Designing a minibinder for a DUF5615 domain-containing protein

An exposed strand offers backbone hydrogen bonds, while the helices beside it mix oily side chains with polar and charged ones. How can one small protein satisfy both surfaces? That is the problem this site on a DUF5615 domain-containing protein from Planctomycetota poses for a 78-residue minibinder.

Target sequence: MTPEFYLVLRNTNVDDMLADVVYEAGFDDSSLVVRGGHAAIWVTDRSGELTELIREALAQASDGGLDVLHVEILRDVFAKAQ

Starting binder: MNYTTTTETRVKDGITYVTIKIVYDTDEYTAEVIDHMEDIAIDIIKYHGEKLLDRIAILGKNDKGKVVVIIKYSVRNN

This is the structural model for those sequences.
């Protein structure tokens, strides 16, 4: 399963400096987008269980000095149980 | 684990919008919390089936640093 979720950051602008920090934190497999007035890391290309992927992403962001406000999980992540 | 749940419902134009807010008695994003969030979302899918229009889960913390899950979804009434 490749769950899709966003790490919504305190940052309000997507710029080259933030992109470098995000990449160096271990999110070279993710996109940096604007969501709800905030920069967000859009995780779409990691395989595994939702719980472990979210915990790993949060640890990566914290270790990278990123301030995650919350995680948003999209509807299709939960469809696997059907 | 200890948690409290509140539910708000609003109906507009034949669609019911539901917001579930769960406040957990922990400061940590534990596997138990995230698994519980996933179980609730799965139950919503199973209960509503094809009437379920949108769903999103939000995982964060409140002012006291406690973990909060917010699940928002909508269903067609007909």
């Amino acid at each position: 399963m490749t769950p899709e979720f966003y790490l919504v950051l305190r940052n309000t602008n997507v710029d080259d400096m933030l992109a470098d920090v995000v990449y160096e934190a271990g999110f070279d497999d993710s996109s940096l987008v604007v969501r709800g007035g905030h920069a967000a890391i859009w995780v779409t290309d990691r395989s595994g269980e939702l719980t472990e992927l979210i915990r790993e992403a949060l640890a990566q962001a914290s270790d990278g000095g990123l301030d995650v406000l919350h995680v948003e999980i999209l509807r299709d992540v939960f469809a696997k149980a059907q | 684990m200890n948690y409290t749940t509140t539910t708000e419902t609003r109906v507009k134009d034949g669609i019911t919008y539901v917001t579930i807010k769960i406040v957990y008695d922990t400061d940590e994003y534990t596997a138990e919390v995230i698994d519980h969030m996933e179980d609730i979302a799965i139950d919503i899918i199973k209960y509503h089936g094809e009437k379920l229009l949108d769903r999103i889960a939000i995982l964060g913390k409140n002012d006291k640093g406690k973990v909060v899950v917010i699940i928002k979804y909508s269903v067609r009434n007909n």

All structures and binding outcomes here are computed rather than measured.

Initially, the binder's third strand pairs with the target, the backbones of R55, A57 and L59 hydrogen-bonding to target R75, I73 and V71, respectively. Its first helix lies across target L50, T51, I54 and F78. Each variant is compared with the parent sequence, the best design so far. Residues belong to the binder unless marked as the target's.

1. Problem: After D54→E and L59→Y, how well does this binder bind? Solution: Probably much less well than before. In the parent sequence, D54 forms a salt bridge with target R75, and L59 pairs with target V71. The variant cannot be placed reliably on the target. Glutamate keeps the charge but lengthens the reach, while tyrosine adds a bulky ring, so either could disturb the strand.

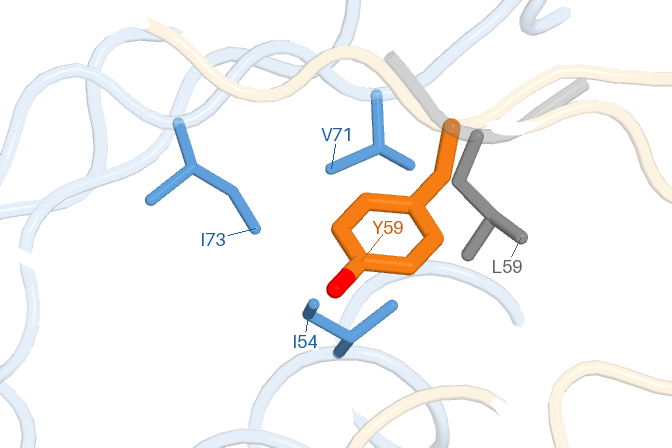
L59→Y near target I54, V71 and I73, with the old side chain gray, the new one orange and target residues blue. These views use one predicted model apiece and draw its polar contacts as dashes; the text counts only contacts that most of the models share.

2. Problem: Are A41→V and L59→F together expected to enhance or reduce affinity? Solution: They are expected to reduce it sharply. A41, on the helix, originally rests against target F78, and L59 bonds to the target's strand. No dependable bound structure emerges. Both side chains grow, making crowding a plausible cause at either position.

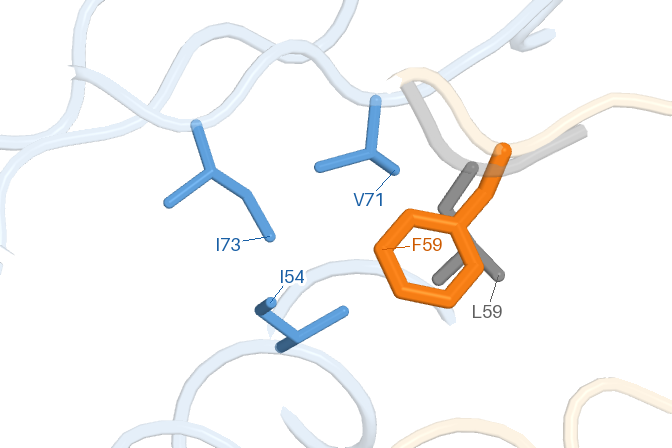
L59→F beside target I54, V71 and I73.

3. Problem: Explain briefly how A31→D and L59→I change binding. Solution: They severely erode predicted binding. A31 only grazes target T51 and R55, whereas L59 takes part in the strand pairing. The variant's contacts are uncertain. Isoleucine preserves leucine's size but branches nearer the backbone, so shape may matter, although aspartate could also weaken the helix.

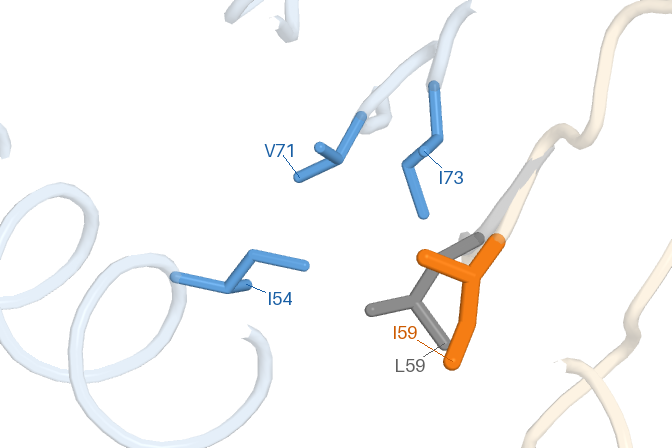
L59→I with target I54, V71 and I73.

4. Problem: How does binding shift, if at all, with A31→Y and D54→Q? Solution: It is predicted to shift far downward. Neutral glutamine cannot reproduce the salt bridge from D54 to target R75, and tyrosine puts a large ring where alanine skims target T51 and R55. Without a trustworthy bound arrangement, both explanations remain tentative.

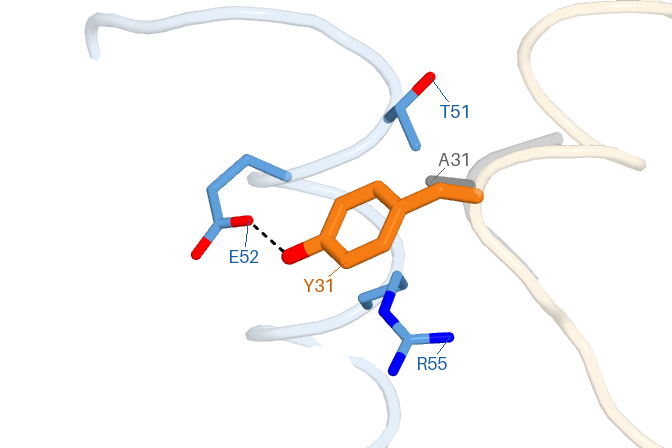
A31→Y near target T51, E52 and R55.

5. Problem: What do Y29→W and E38→W do to affinity? Solution: They greatly lower predicted affinity. In the parent sequence, loop residue Y29 lies against target L58 and hydrogen-bonds through its backbone to target R55, while helix residue E38 meets target L50 and F78. The variant has no convincing placement, perhaps because one or both tryptophans are too large.

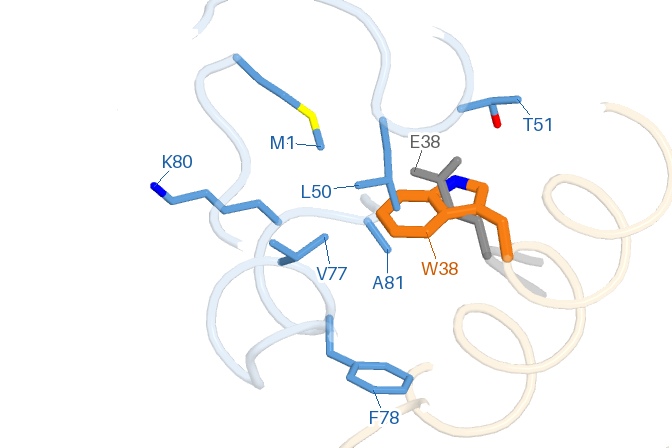
E38→W among target residues including L50, T51, F78 and A81.

6. Problem: How do I58→V and L59→I change affinity? Solution: They probably lower it. V58 retains the contact with target H70 and adds target E72. I59 keeps the backbone bond to target V71 and also packs against it. These added contacts do not explain the decline.

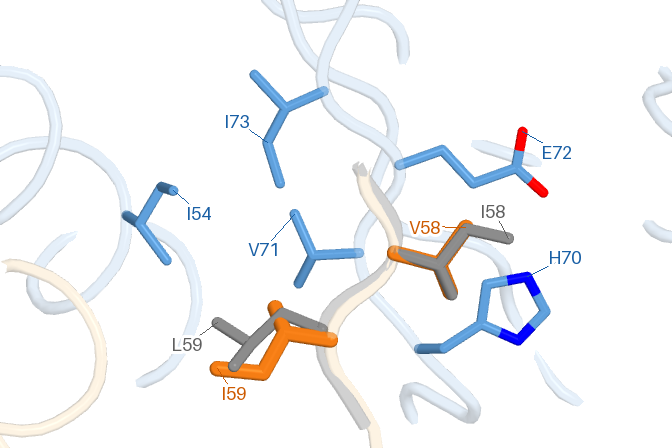
I58→V and L59→I opposite target H70, V71, E72 and I73.

7. Problem: With I58→M and L59→F, how well does the binder bind? Solution: Probably far less well. The original pair touches target H70 and bonds to target V71, but the variant's position is unresolved. Methionine gives up the branching that favors strands, and another setback involving a ring at 59 suggests limited room there.

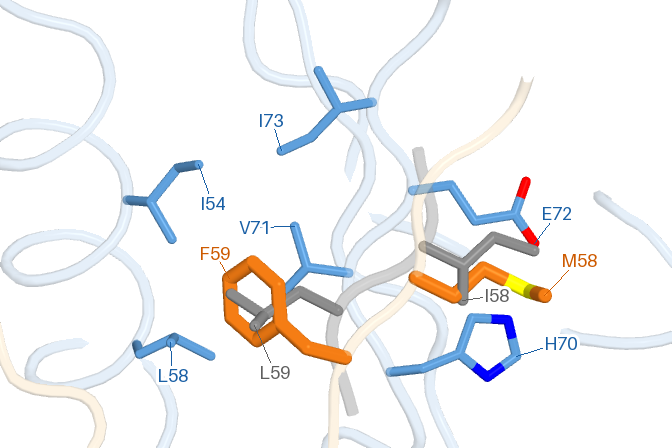
I58→M and L59→F near target I54, H70, V71 and I73.

8. Problem: Should A31→K with I34→E be affinity-enhancing or affinity-reducing? Solution: The pair is expected to be strongly reducing. I34 normally nestles against target T51, I54 and R55, and no reliable complex is obtained for the variant. Glutamate may bury a charge in that patch, while lysine at the lightly engaged position 31 may repel target R55.

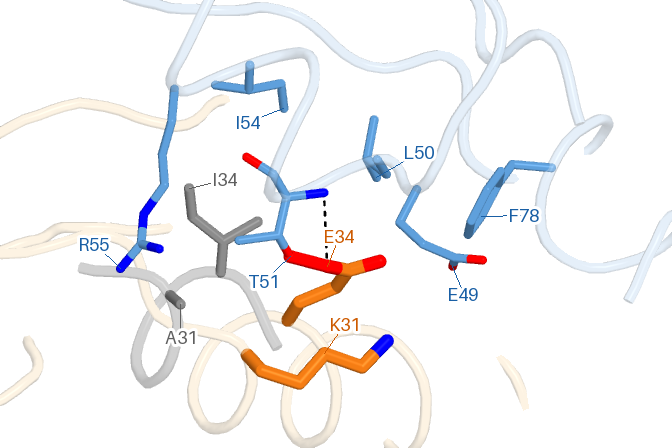
A31→K and I34→E beside target L50, T51, I54 and R55.

9. Problem: Describe how I45→V and D54→R alter binding. Solution: They erode modelled binding drastically. In the parent sequence, I45 on the helix contacts target F78 and Q82, and D54 attracts target R75. The new contacts cannot be established, but valine shortens a packing side chain and arginine could turn attraction into repulsion.

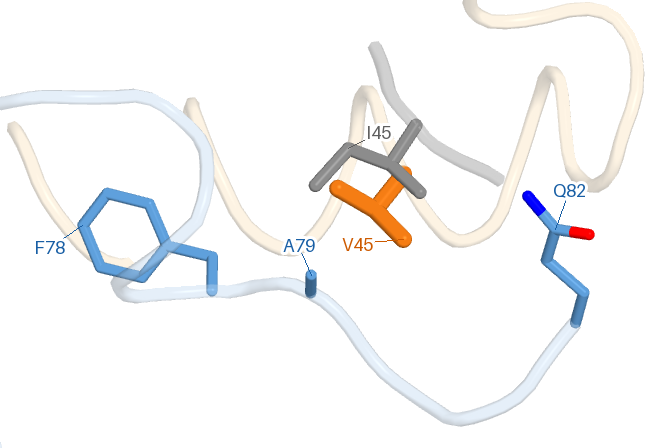
I45→V near target F78, A79 and Q82.

10. Problem: Which way, if either, does binding move with I34→V and I56→A? Solution: It moves steeply downward in the prediction. I34 meets target T51, I54 and R55, and I56 on the strand leans on target E72. Trimming both may remove too much packing or strand stability, though the variant yields no credible complex to inspect.

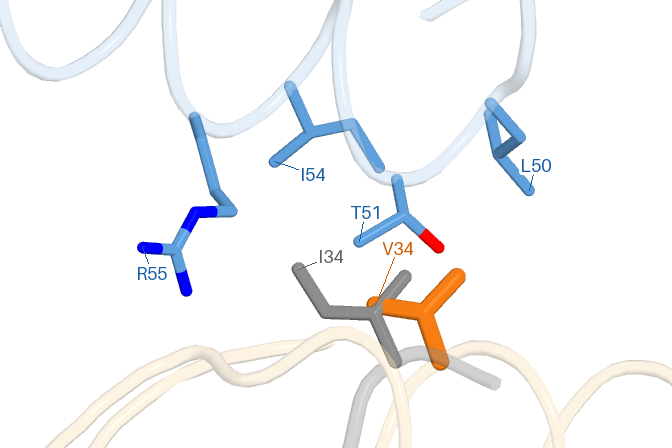
I34→V with target L50, T51, I54 and R55.

11. Problem: State what E38→A and L59→F do to affinity. Solution: They are predicted to lower it greatly. Alanine removes most of the side chain lying against target L50 and F78, and phenylalanine may again crowd the pairing with target V71. The bound geometry is uncertain, so neither can be singled out. The starting design remains the parent sequence.

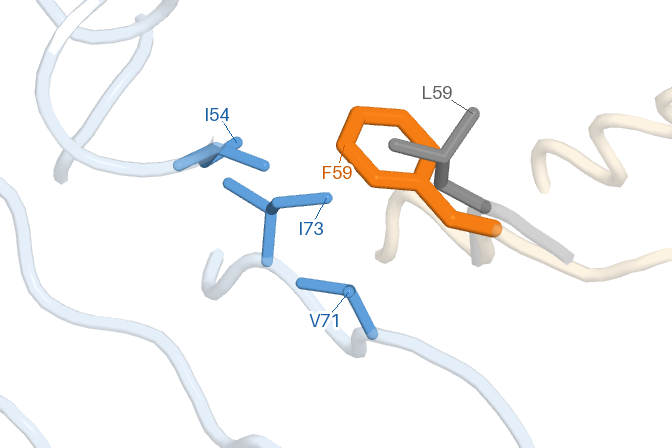
L59→F laid onto the parent sequence's pose, beside target I54, V71 and I73.

12. Problem: How do I34→L and E38→I affect affinity? Solution: They probably raise it. L34 keeps target T51 and I54 but loses target R55. I38 retains target L50 and F78 and gains target T51. Elsewhere, I56 picks up target L74, while I42 leaves target A81. Replacing a carboxylate with hydrocarbon plausibly suits the oily patch around position 38, but leucine's preference for helices may also help. Both substitutions enter the parent sequence.

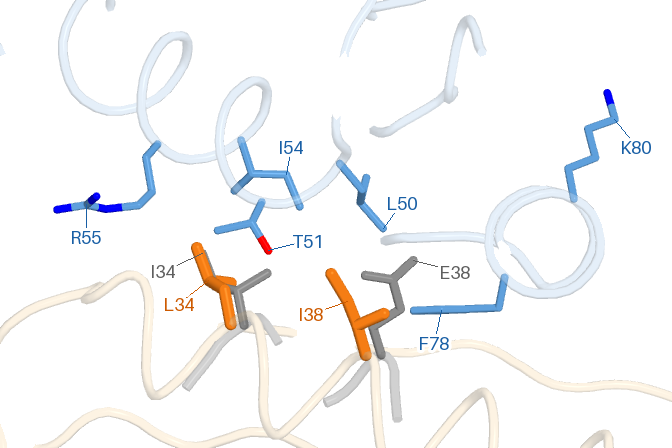
I34→L and E38→I among target L50, T51, I54, R55 and F78.

13. Problem: After I42→T and L59→I, how well does the binder hold the target? Solution: Probably much less well. T42, on the helix, keeps isoleucine's contact with target Q82 and adds a hydrogen bond to it. I59, like L59 in the current parent sequence, both bonds to and packs against target V71. The contacts leave the loss unexplained, though it echoes the earlier I59 variants.

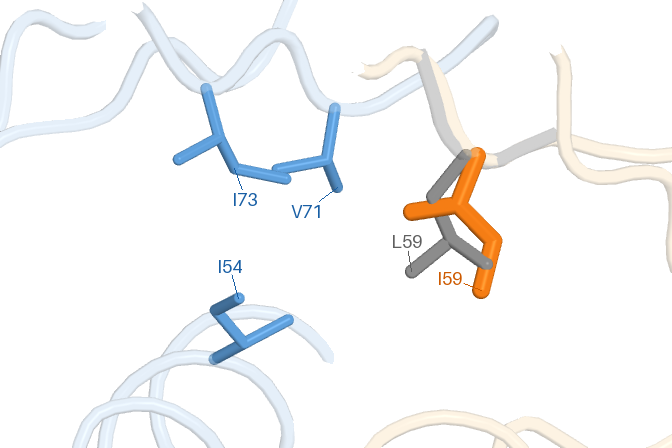
L59→I alongside target I54, V71 and I73.

14. Problem: Is I42→T with R55→L expected to enhance or reduce affinity? Solution: It is expected to enhance it greatly. T42 still touches target Q82. L55 preserves the backbone pairing with target R75 and the packing against target R75 and F78, giving up arginine's additional hydrogen bond. Loop residue L52 takes over from L53 in hydrogen-bonding to target R75 and also packs against it. Leucine may help by removing a positive charge beside that arginine. I42→T also appears in the previous variant, which points toward R55→L, but neither is tested alone. Both are carried forward.

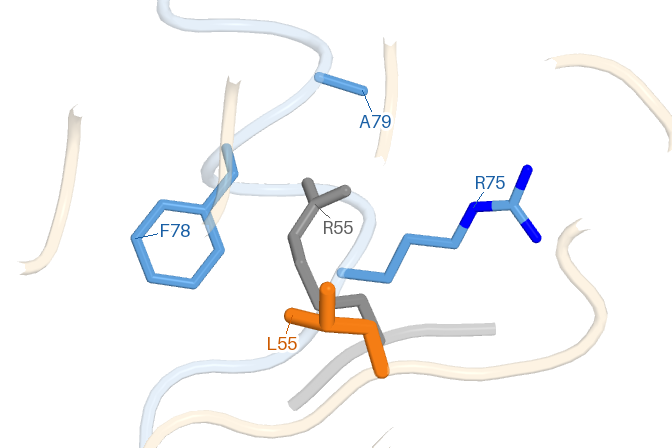
Binder R55→L near target R75, F78 and A79.

15. Problem: Explain how A31→E and D35→T change binding. Solution: They leave predicted binding about as is. A31 now rests on target R55, whereas E31 only brushes target T51 and R55. T35 loses aspartate's hydrogen bond to target T51, and I38 also loses touch with that residue. These contacts appear dispensable, unless the substitutions offset each other. The parent sequence stays unchanged.

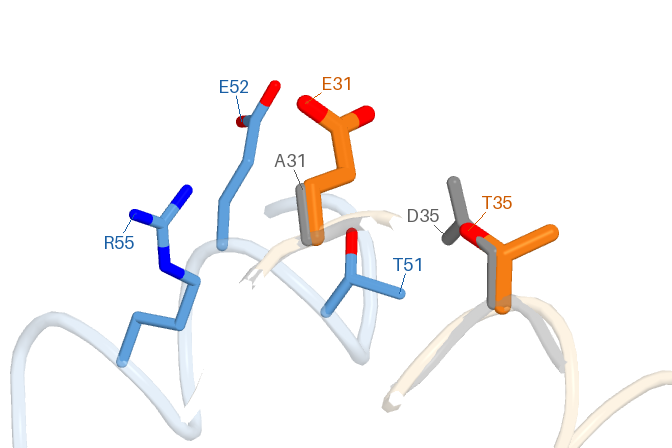
A31→E and D35→T beside target T51, E52 and R55.

16. Problem: Does binding shift with I38→Y and G60→M, and if so, how? Solution: It is predicted to shift downward. Y38 keeps target L50 and F78 but trades target T51 for target A81, and T42 loses target Q82. On the strand, M60 packs against target H70, which glycine hardly reaches. The ring may displace the helix, though methionine could contribute too. Neither substitution is kept.

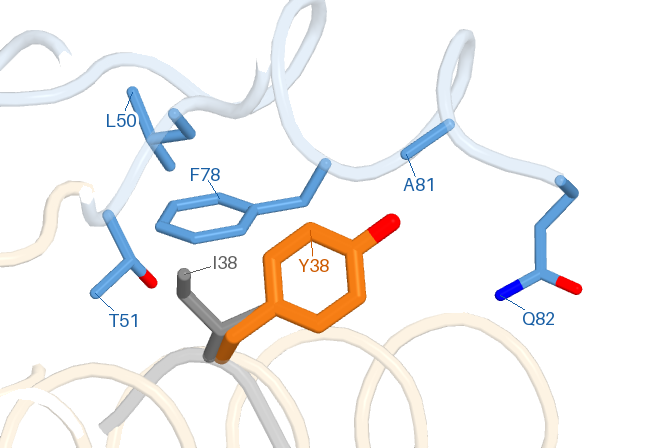
I38→Y among target L50, T51, F78, A81 and Q82.

17. Problem: What do T30→Y and L55→Y do to affinity? Solution: They lower computed affinity. Loop position 30 makes only glancing contact with target R55 before and after. Y55 still lies against target R75 and F78 but loses the backbone bond to target R75, suggesting that the ring pulls the strands apart locally. The effect of Y30 cannot be separated out, and both substitutions are dropped.

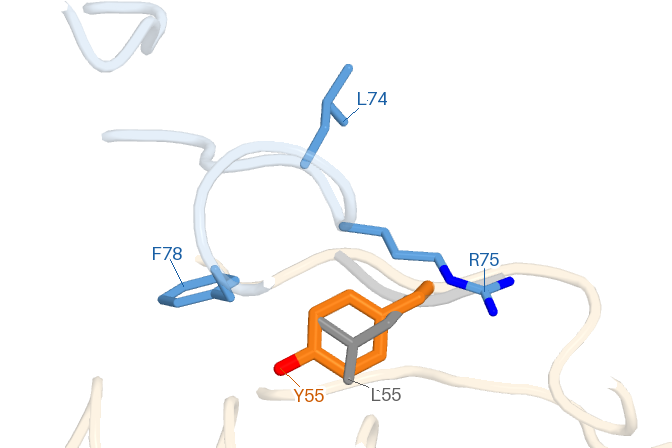
L55→Y beside target L74, R75 and F78.

The best design overall carries I34→L, E38→I, I42→T and R55→L, and is predicted to bind far better than the starting design.

Final binder: MNYTTTTETRVKDGITYVTIKIVYDTDEYTAEVLDHMIDIATDIIKYHGEKLLDLIAILGKNDKGKVVVIIKYSVRNN

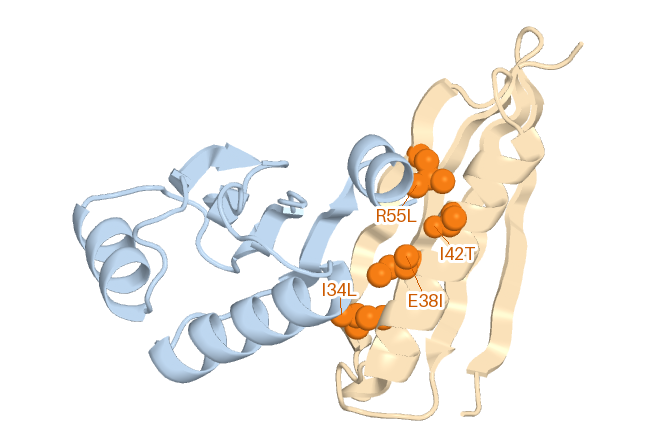
The final complex, with the target pale blue, the binder pale orange and side chains that differ from the start as orange spheres.

The predictions favor a binder that pairs its backbone at 55, 57 and 59 with target R75, I73 and V71, and covers the neighboring surface with aliphatic side chains. Leucine at 34 and isoleucine at 38 suit the patch formed by target L50, T51, I54 and F78, while leucine at 55 suits target R75 and F78. M37 covers target I73, A41 and I45 flank target F78, and threonine at 42 meets target Q82. Leucine at 59, isoleucine at 56 and 58, and aspartate at 54 appear worth retaining, whereas 31 and 35 allow some variation.

Because substitutions come in pairs, advice for single positions is inferred. On that basis, the predictions disfavor aromatic rings at 38, 55 and 59, isoleucine at 59, a charged or shorter side chain at 34, and changes that cost the strand a backbone hydrogen bond to the target.